User: The target is phage antitermination protein Q from Hahella.

Target sequence: MTDSILLDVTRDWLVRYGRWVRAGGVLPRFERVETCLDDYDGSELLTDDQALIVDKALALLSRVQPFEGKAIKWAYIDRREIRVIARDLGRSYGAARELLRMGECIMSGLLQPHLPTHLLVDRVRNGR

Starting nanobody, numbered sequentially along the chain: EVQLVESGGGLVQAGGSLRLSCVASGITVRTNLMAWYRQPPGNERDWVATIYRRHIIYADSVKGRFTVSRDNAKNTLYLQMNSLEPEDTATYYCWDFYSNIWGQGTLVTVSS

Predicted structure:
């Protein structure tokens, strides 16, 4: 089963969310890191509203699936490589990759109501 | 500030071809999820096609006839429309998902 456009867009949202977090935007009360503004490209960031959608979805994921949530945070906010995530979890590379993939799939489902309807997996699969 | 400007619309005979352009500023066409929509006279806006990186998807009504492409150097999105039918008559809009900004549209009229 190859990755769908929905999953790829979800990963893009997670990358952009990580940028938003590192720029100090997770909560309005956090101070922005000054060097993050130099990395800012307005065309590649989520709006605050979009970032809060991801933040709420990630909070839910973390509450119900703590290891998947941790893997997502480490991969997308901290930008840790999977080998580092595996070491820090005390798990094999394959197990860490599976946790990250499961986290991404769960996030895709949680974010789906906020994405264009024509990206639904059923439409893409049915286009055979 | 994000701005999308469509052009290339006009009158064309059924069976003909037309290429629409959407020049973008404030966003990067290469990496953003962007789409073409159309609004037939007196009707609601319909989705036509979406491009995101290597992914391109089309509405069933235009598959095989319409092609989306982009020129990253000009930050421009294109819609190549072939085998046009009178039912393709509409105002065509480009749209950026992340900003939720629409262009002003360009009118395409397909005569029989």
């Amino acid at each position: 089963m190859t990755d769908s456009i929905l999953l790829d867009v979800t990963r893009d949202w997670l990358v952009r969310y990580g940028r938003w977090v590192r720029a100090g935007g997770v909560l309005p009360r956090f101070e922005r890191v000054e060097t993050c503004l130099d990395d800012y490209d307005g065309s590649e960031l989520l709006t605050d509203d979009q970032a809060l959608i991801v933040d709420k979805a990630l909070a839910l994921l973390s509450r119900v699936q703590p290891f998947e949530g941790k893997a997502i945070k480490w991969a997308y906010i901290d930008r840790r490589e999977i080998r580092v995530i595996a070491r820090d979890l005390g798990r094999s590379y394959g197990a860490a990759r599976e946790l990250l993939r499961m986290g991404e799939c769960i996030m895709s489902g949680l974010l789906q109501p906020h994405l264009p309807t024509h990206l639904l997996v059923d439409r893409v699969r049915n286009g055979r | 500030e994000v701005q999308l400007v469509e052009s290339g619309g006009g009158l064309v005979q059924a069976g003909g071809s037309l290429r629409l352009s959407c020049v973008a500023s404030g966003i990067t066409v290469r990496t953003n999820l962007m789409a073409w929509y159309r609004q037939p006279p007196g009707n609601e806006r319909d989705w036509v096609a979406t491009i995101y990186r290597r992914h391109i998807i089309y509405a069933d009504s235009v598959k095989g006839r319409f092609t989306v492409s982009r020129d990253n150097a000009k930050n421009t999105l294109y819609l190549q429309m072939n085998s046009l039918e009178p039912e393709d008559t509409a105002t065509y809009y480009c749209w950026d998902f992340y900003s939720n900004i629409w262009g002003q549209g360009t009118l395409v009229t397909v005569s029989s």

Expert: All structures and binding changes here are computed rather than measured, reflecting how a predictive model rates each variant's interface.

User: What does Thr28Glu do in the nanobody's CDR1?

Expert: It leaves predicted binding about the same. Thr28 hydrogen-bonds to target Ser43, whereas glutamate puts its negative charge near the target's acidic Asp41 and Glu44. That looks unfavorable, so the contacts don't explain the tolerance. The starting design remains the incumbent, the best so far.

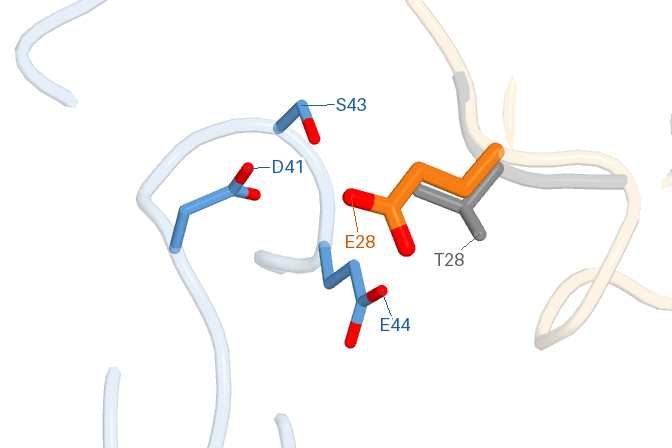
Thr28Glu, with the old side chain in gray, the new one in orange, and target Asp41, Ser43 and Glu44 in blue. In every panel, a dashed line is a polar contact in that particular model; the text counts only contacts that most of the models share.

User: And Asn32Asp, in the same loop?

Expert: This variant underperforms in silico. Asn32 hydrogen-bonds to target Arg16, but with aspartate the nanobody has no reliable placement. Although an acid could pair with arginine, repulsion from nearby target Asp12 may outweigh that.

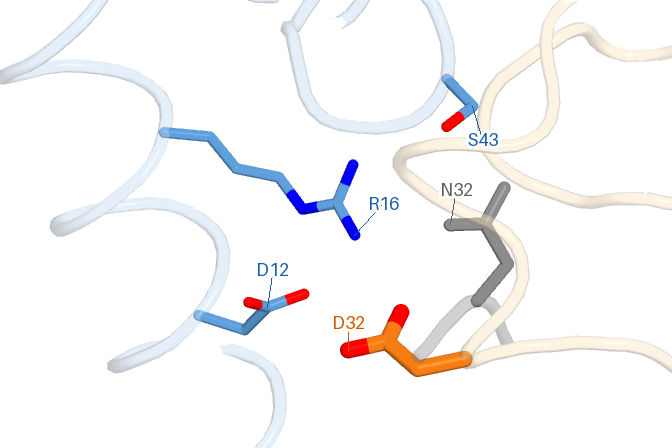
Asn32Asp, overlaid on the incumbent's pose, with target Asp12, Arg16 and Ser43.

User: How does Thr50Gly fare in CDR2?

Expert: It is predicted to weaken binding. Thr50 rests against target His118 and hydrogen-bonds to it. Glycine has no side chain for either job and may also loosen the backbone, which could be why the variant's pose is uncertain.

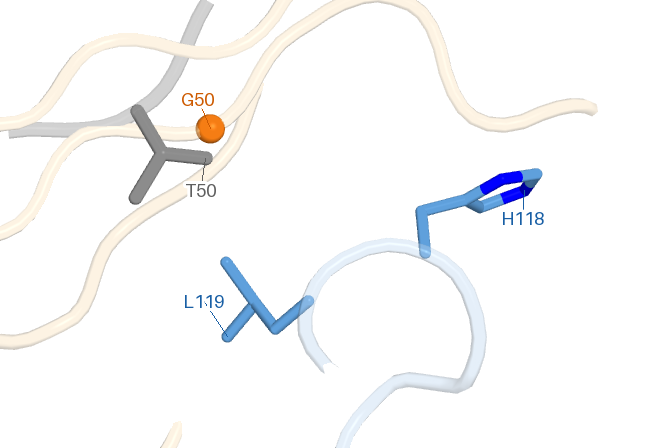
Thr50Gly beside target His118 and Leu119.

User: What about Tyr52Lys, also in CDR2?

Expert: Lysine underperforms in silico. Tyr52 lies against Ile5, Asp8, Val9 and Asp12 on a target helix and hydrogen-bonds to Asp12. The variant finds no convincing pose, suggesting that a charge complementary to those acids cannot substitute for a broad ring.

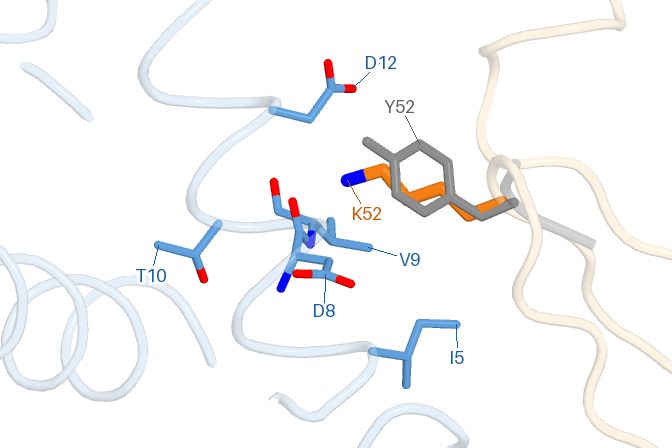
Tyr52Lys, overlaid on the incumbent's pose, with target Ile5, Asp8, Val9 and Asp12.

User: What happens with Ile27Phe in CDR1?

Expert: The replacement is predicted to weaken binding. Ile27 only grazes target Ser43, yet the variant cannot be placed with confidence. So slight a contact doesn't explain the loss, though the bulkier ring might disturb the loop's shape.

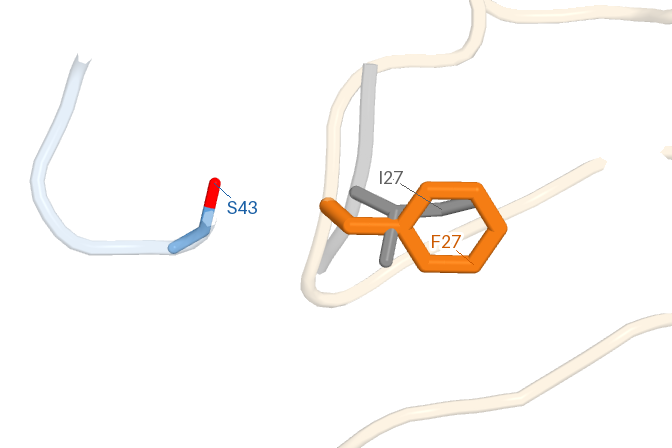
Ile27Phe near target Ser43.

User: How about His55Tyr and Ile57Leu together in CDR2?

Expert: The pair outperforms the starting design in silico and becomes the incumbent. Like histidine, Tyr55 contacts target Ile5 and hydrogen-bonds to Asp8, but its larger ring also lies against Ser4 and Asp8. Position 57 goes from packing against target His118 to merely brushing Ile5, His118, Leu119 and Asp122.

Elsewhere in the binder, Tyr52 gains a hydrogen bond to the target's Asp8 backbone, Tyr98 settles against target Asp12, and Leu33 loses its packing with target Val9. Wider coverage by Tyr55 may help, but neither replacement can be credited alone.

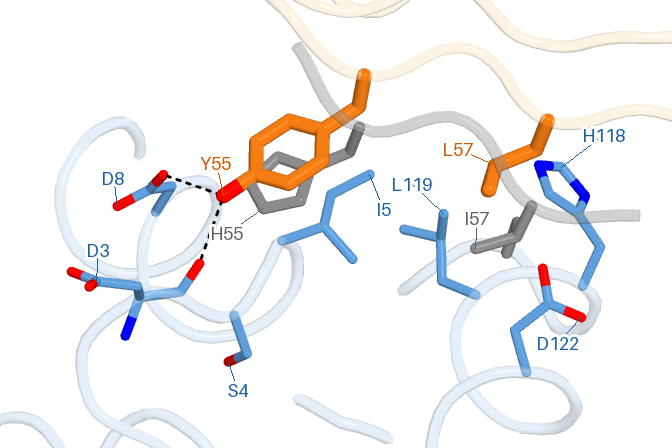
His55Tyr and Ile57Leu with target Ser4, Ile5, Asp8, His118, Leu119 and Asp122.

User: On that design, what does Phe97His do in CDR3?

Expert: It underperforms by a wide margin in silico and is not kept. Phe97 nestles against target Trp13, Leu115 and Pro116, with a backbone hydrogen bond to Gln50. The variant has no dependable pose, so in this design a smaller, more polar ring may fail to seat on that largely nonpolar patch.

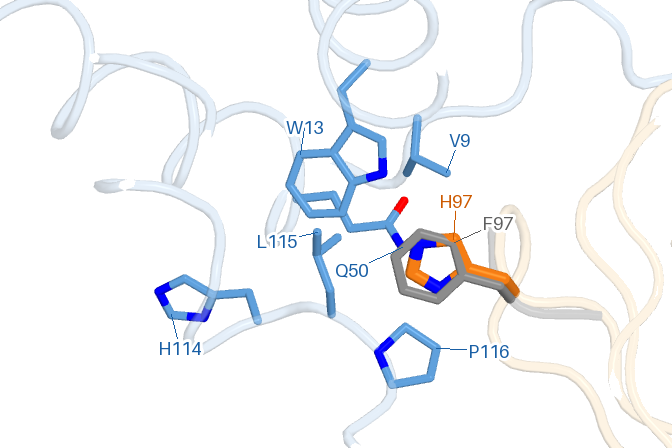
Phe97His, overlaid on the incumbent's pose, with target Trp13, Gln50, Leu115 and Pro116.

User: And Tyr52Phe, back in CDR2?

Expert: This replacement is predicted to strengthen binding and is carried forward. Removing the hydroxyl costs the hydrogen bonds to target Asp12 and the Asp8 backbone, but the ring still covers Ile5, Asp8 and Val9 and now packs against Asp12 too. Binder Leu33 regains target Val9 and binder Leu57 closes onto target Ile5, while binder Tyr98 loses its packing with target Asp12. The ring seems to matter most here; the hydroxyl's bonds may not repay the cost of taking it out of water.

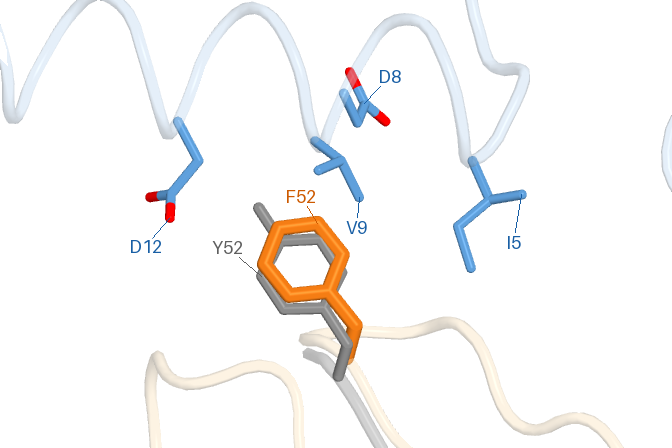
Tyr52Phe against target Ile5, Asp8, Val9 and Asp12.

User: What does Phe97His do on this incumbent?

Expert: Now it outperforms in silico, and His97 is kept. Histidine preserves phenylalanine's contacts with target Trp13, Leu115 and Pro116 and adds a hydrogen bond to Trp13, a plausible source of the gain. Only Tyr52Phe separates this variant from the earlier His97 one, so the effect depends on the rest of the binder, although the contacts don't reveal how the two positions are coupled.

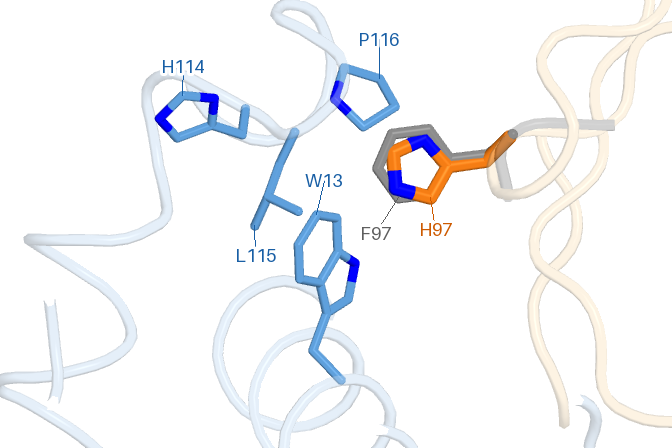
Phe97His with target Trp13, His114, Leu115 and Pro116.

User: What about the next CDR3 position, with Tyr98Arg?

Expert: Arginine is predicted to weaken binding sharply. Tyr98 fits against target Trp13, Arg16 and Leu46, hydrogen-bonds to Asp12 and makes a backbone hydrogen bond with Gln50. No trustworthy pose emerges for the variant, perhaps because it removes the ring and brings positive charge toward target Arg16.

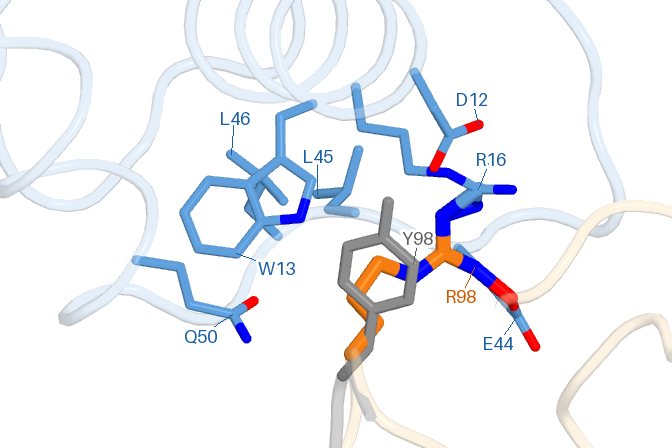
Tyr98Arg among target Asp12, Trp13, Arg16, Leu46 and Gln50.

User: And Tyr98Thr?

Expert: In silico, it underperforms heavily, and its placement is uncertain. Threonine has a hydroxyl, but is probably too short to reach target Asp12 while covering Trp13, Arg16 and Leu46 as tyrosine does.

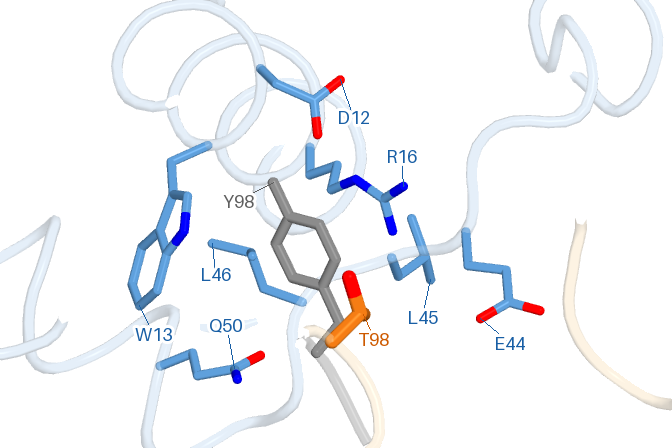
Tyr98Thr, overlaid on the incumbent's pose, with target Asp12, Trp13, Arg16 and Leu46.

User: How does Thr31Ser fare in CDR1?

Expert: It roughly ties the incumbent in silico, so Thr31 stays. Threonine makes only glancing contact with target Arg16, while serine hydrogen-bonds to Glu44. Such a bond may add little when water can satisfy the same groups.

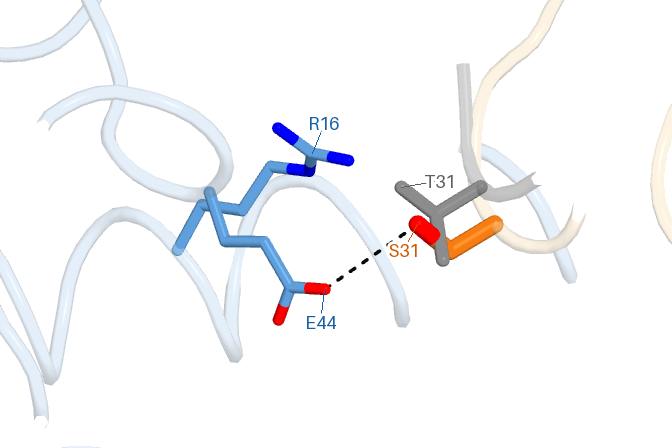
Thr31Ser near target Arg16 and Glu44.

User: What about Arg30Ser beside it?

Expert: Predicted binding is essentially unchanged, and the replacement is not kept. Neither arginine nor serine makes a consistent contact with the target, so there appears to be little to gain or lose.

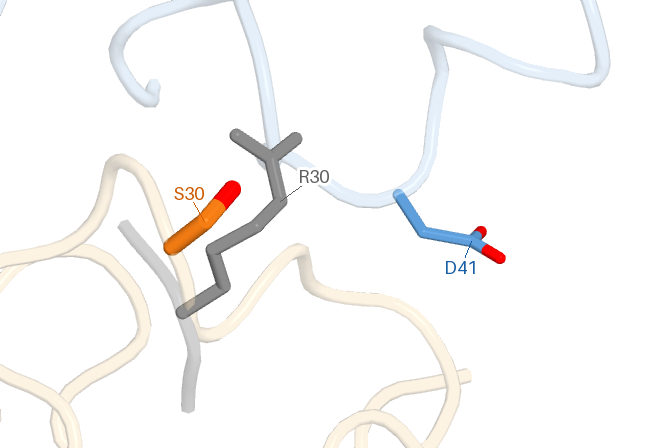
Arg30Ser shown with target Asp41.

User: What does Phe52Met do in CDR2?

Expert: It is predicted to weaken binding greatly. Phe52 spans target Ile5, Asp8, Val9 and Asp12, whereas methionine leaves the pose in doubt. Hydrophobicity alone seems insufficient, possibly because a flexible chain lacks the ring's flat, rigid face.

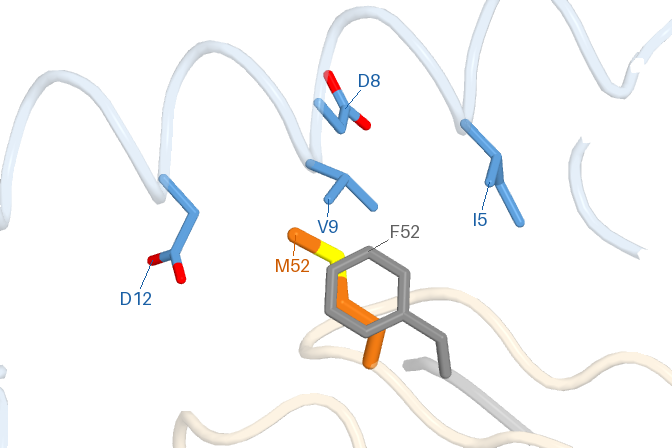
Phe52Met beside target Ile5, Asp8, Val9 and Asp12.

User: And Tyr98Gly in CDR3?

Expert: Glycine underperforms severely in silico, with no reliable pose. A backbone bond to target Gln50 remains chemically possible, but no side chain is left to engage Asp12, Trp13, Arg16 or Leu46. This suggests that losing tyrosine is costly even without an awkward substitute side chain.

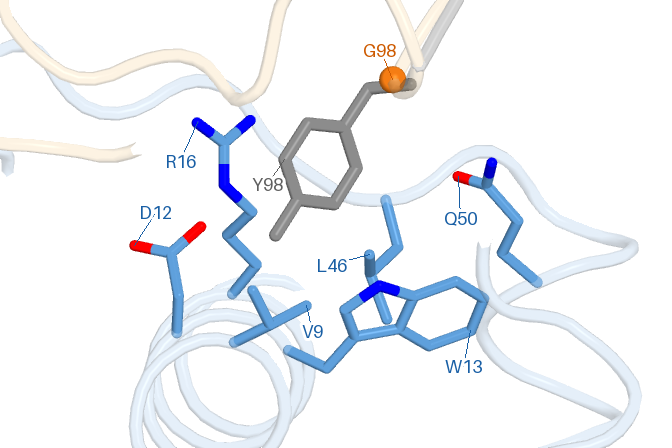
Tyr98Gly, overlaid on the incumbent's pose, with target Asp12, Trp13, Arg16, Leu46 and Gln50.

User: What happens when Arg30Ser and Thr31Ser are combined in CDR1?

Expert: The variant performs about level with the incumbent in silico and does not displace it. Position 30 still has no lasting target contact. Ser31 trades threonine's light touch on target Arg16 for a backbone hydrogen bond with it, plus a hydrogen bond to Glu44. Extra hydrogen bonds evidently need not improve predicted binding.

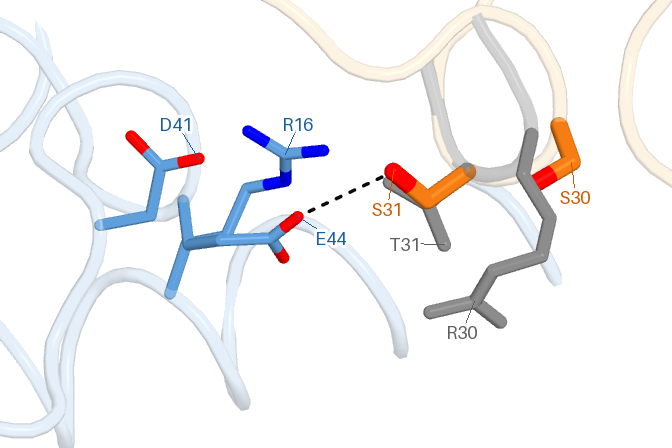
Arg30Ser and Thr31Ser with target Arg16, Asp41 and Glu44.

User: How about Leu57His in CDR2?

Expert: Histidine here is predicted to weaken binding substantially. Leu57 leans on target Ile5; His57 keeps that contact and adds packing and a hydrogen bond with Asp122. These contacts don't account for the drop. One possibility is that partly burying a polar ring beside target Ile5 costs more than the bond returns.

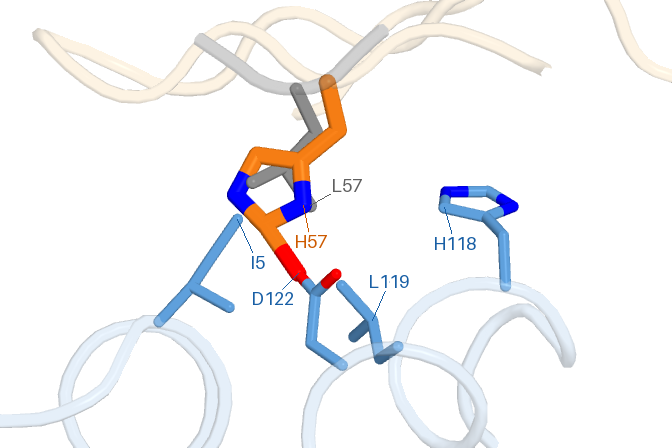
Leu57His among target Ile5, His118, Leu119 and Asp122.

User: What does Phe52Lys do in that loop?

Expert: It underperforms the incumbent by a large margin in silico. The ring's fit along target Ile5, Asp8, Val9 and Asp12 gives way to an uncertain pose. As with the earlier lysine and methionine variants, the likely problem is the missing aromatic surface.

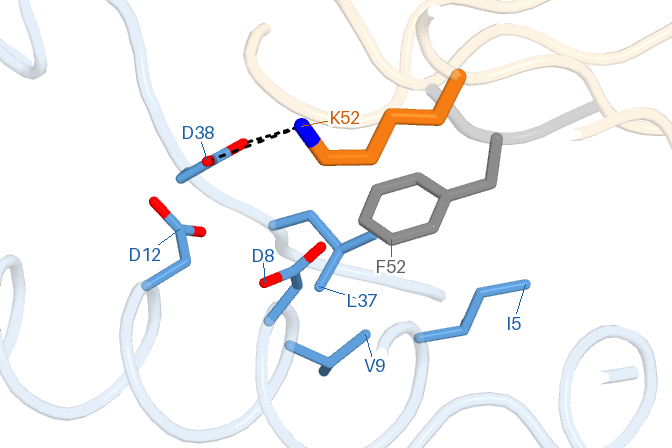
Phe52Lys with target Ile5, Asp8, Val9, Asp12, Leu37 and Asp38.

User: And Leu57Tyr in CDR2 together with Tyr98Ser in CDR3?

Expert: Together they are predicted to weaken binding drastically, so the incumbent stands. A bulkier residue replaces the leucine against target Ile5, a small one replaces the tyrosine engaging target Asp12, Trp13, Arg16 and Leu46, and no credible pose results. The other position 98 variants suggest that losing tyrosine could suffice, but the effect of Leu57Tyr alone is unknown.

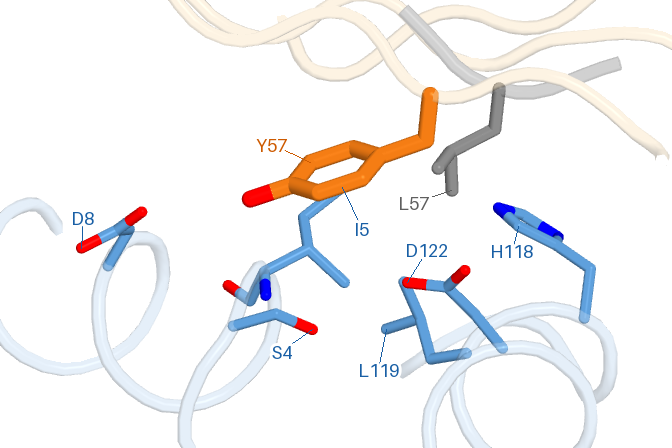
Leu57Tyr with target Ser4, Ile5, Asp8, His118, Leu119 and Asp122.

User: Which design comes out best overall?

Expert: The incumbent carrying Tyr52Phe, His55Tyr, Ile57Leu and Phe97His. It far outperforms the starting nanobody in silico, and its interface is predicted with confidence.

Final sequence: EVQLVESGGGLVQAGGSLRLSCVASGITVRTNLMAWYRQPPGNERDWVATIFRRYILYADSVKGRFTVSRDNAKNTLYLQMNSLEPEDTATYYCWDHYSNIWGQGTLVTVSS

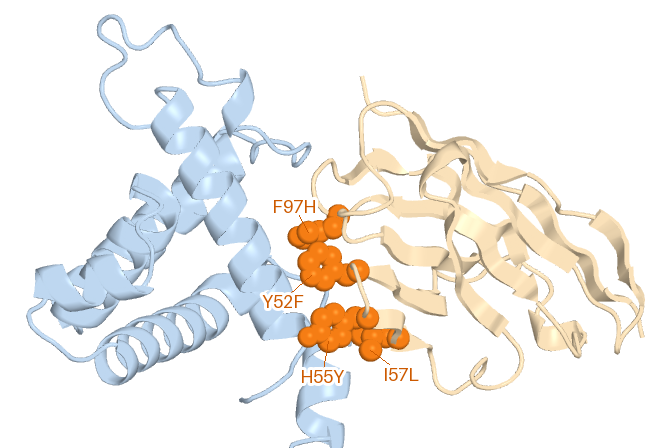
The whole final complex, with the target in pale blue, the binder in pale orange and the side chains that differ from the start as orange spheres.

User: What does this target want from a binder?

Expert: The predictions favor aromatic rings laid against its helices, with polar partners around them. In the binder's CDR2, position 52 does best with phenylalanine across target Ile5, Asp8, Val9 and Asp12. Binder Tyr55 and Leu57 are favored as a pair: both contact target Ile5, and the tyrosine hydrogen-bonds to Asp8 and the Ser4 backbone. In CDR3, position 98 favors tyrosine, which covers target Trp13, Arg16 and Leu46 while bonding to Asp12. Position 97 suits a ring against target Trp13, Leu115 and Pro116, with histidine preferred only once binder Phe52 is present.

Around that core, the predictions favor keeping the binder's neutral Asn32 for target Arg16 and its Thr50 for target His118. Other modelled contacts are untested by replacement: binder Arg53 and Arg54 form salt bridges with target Asp12 and Asp8, and binder Leu33, Trp47 and Trp95 meet target Val9, His118 and Pro116, respectively.

On the binder, the predictions argue against flexible chains at 52, giving up tyrosine at 98, histidine at 57, glycine at 50, aspartate at 32 and phenylalanine at 27. The replacements tried at 28, 30 and 31 make little difference. Overall, they favor preserving well-fitted rings over adding charges or peripheral hydrogen bonds.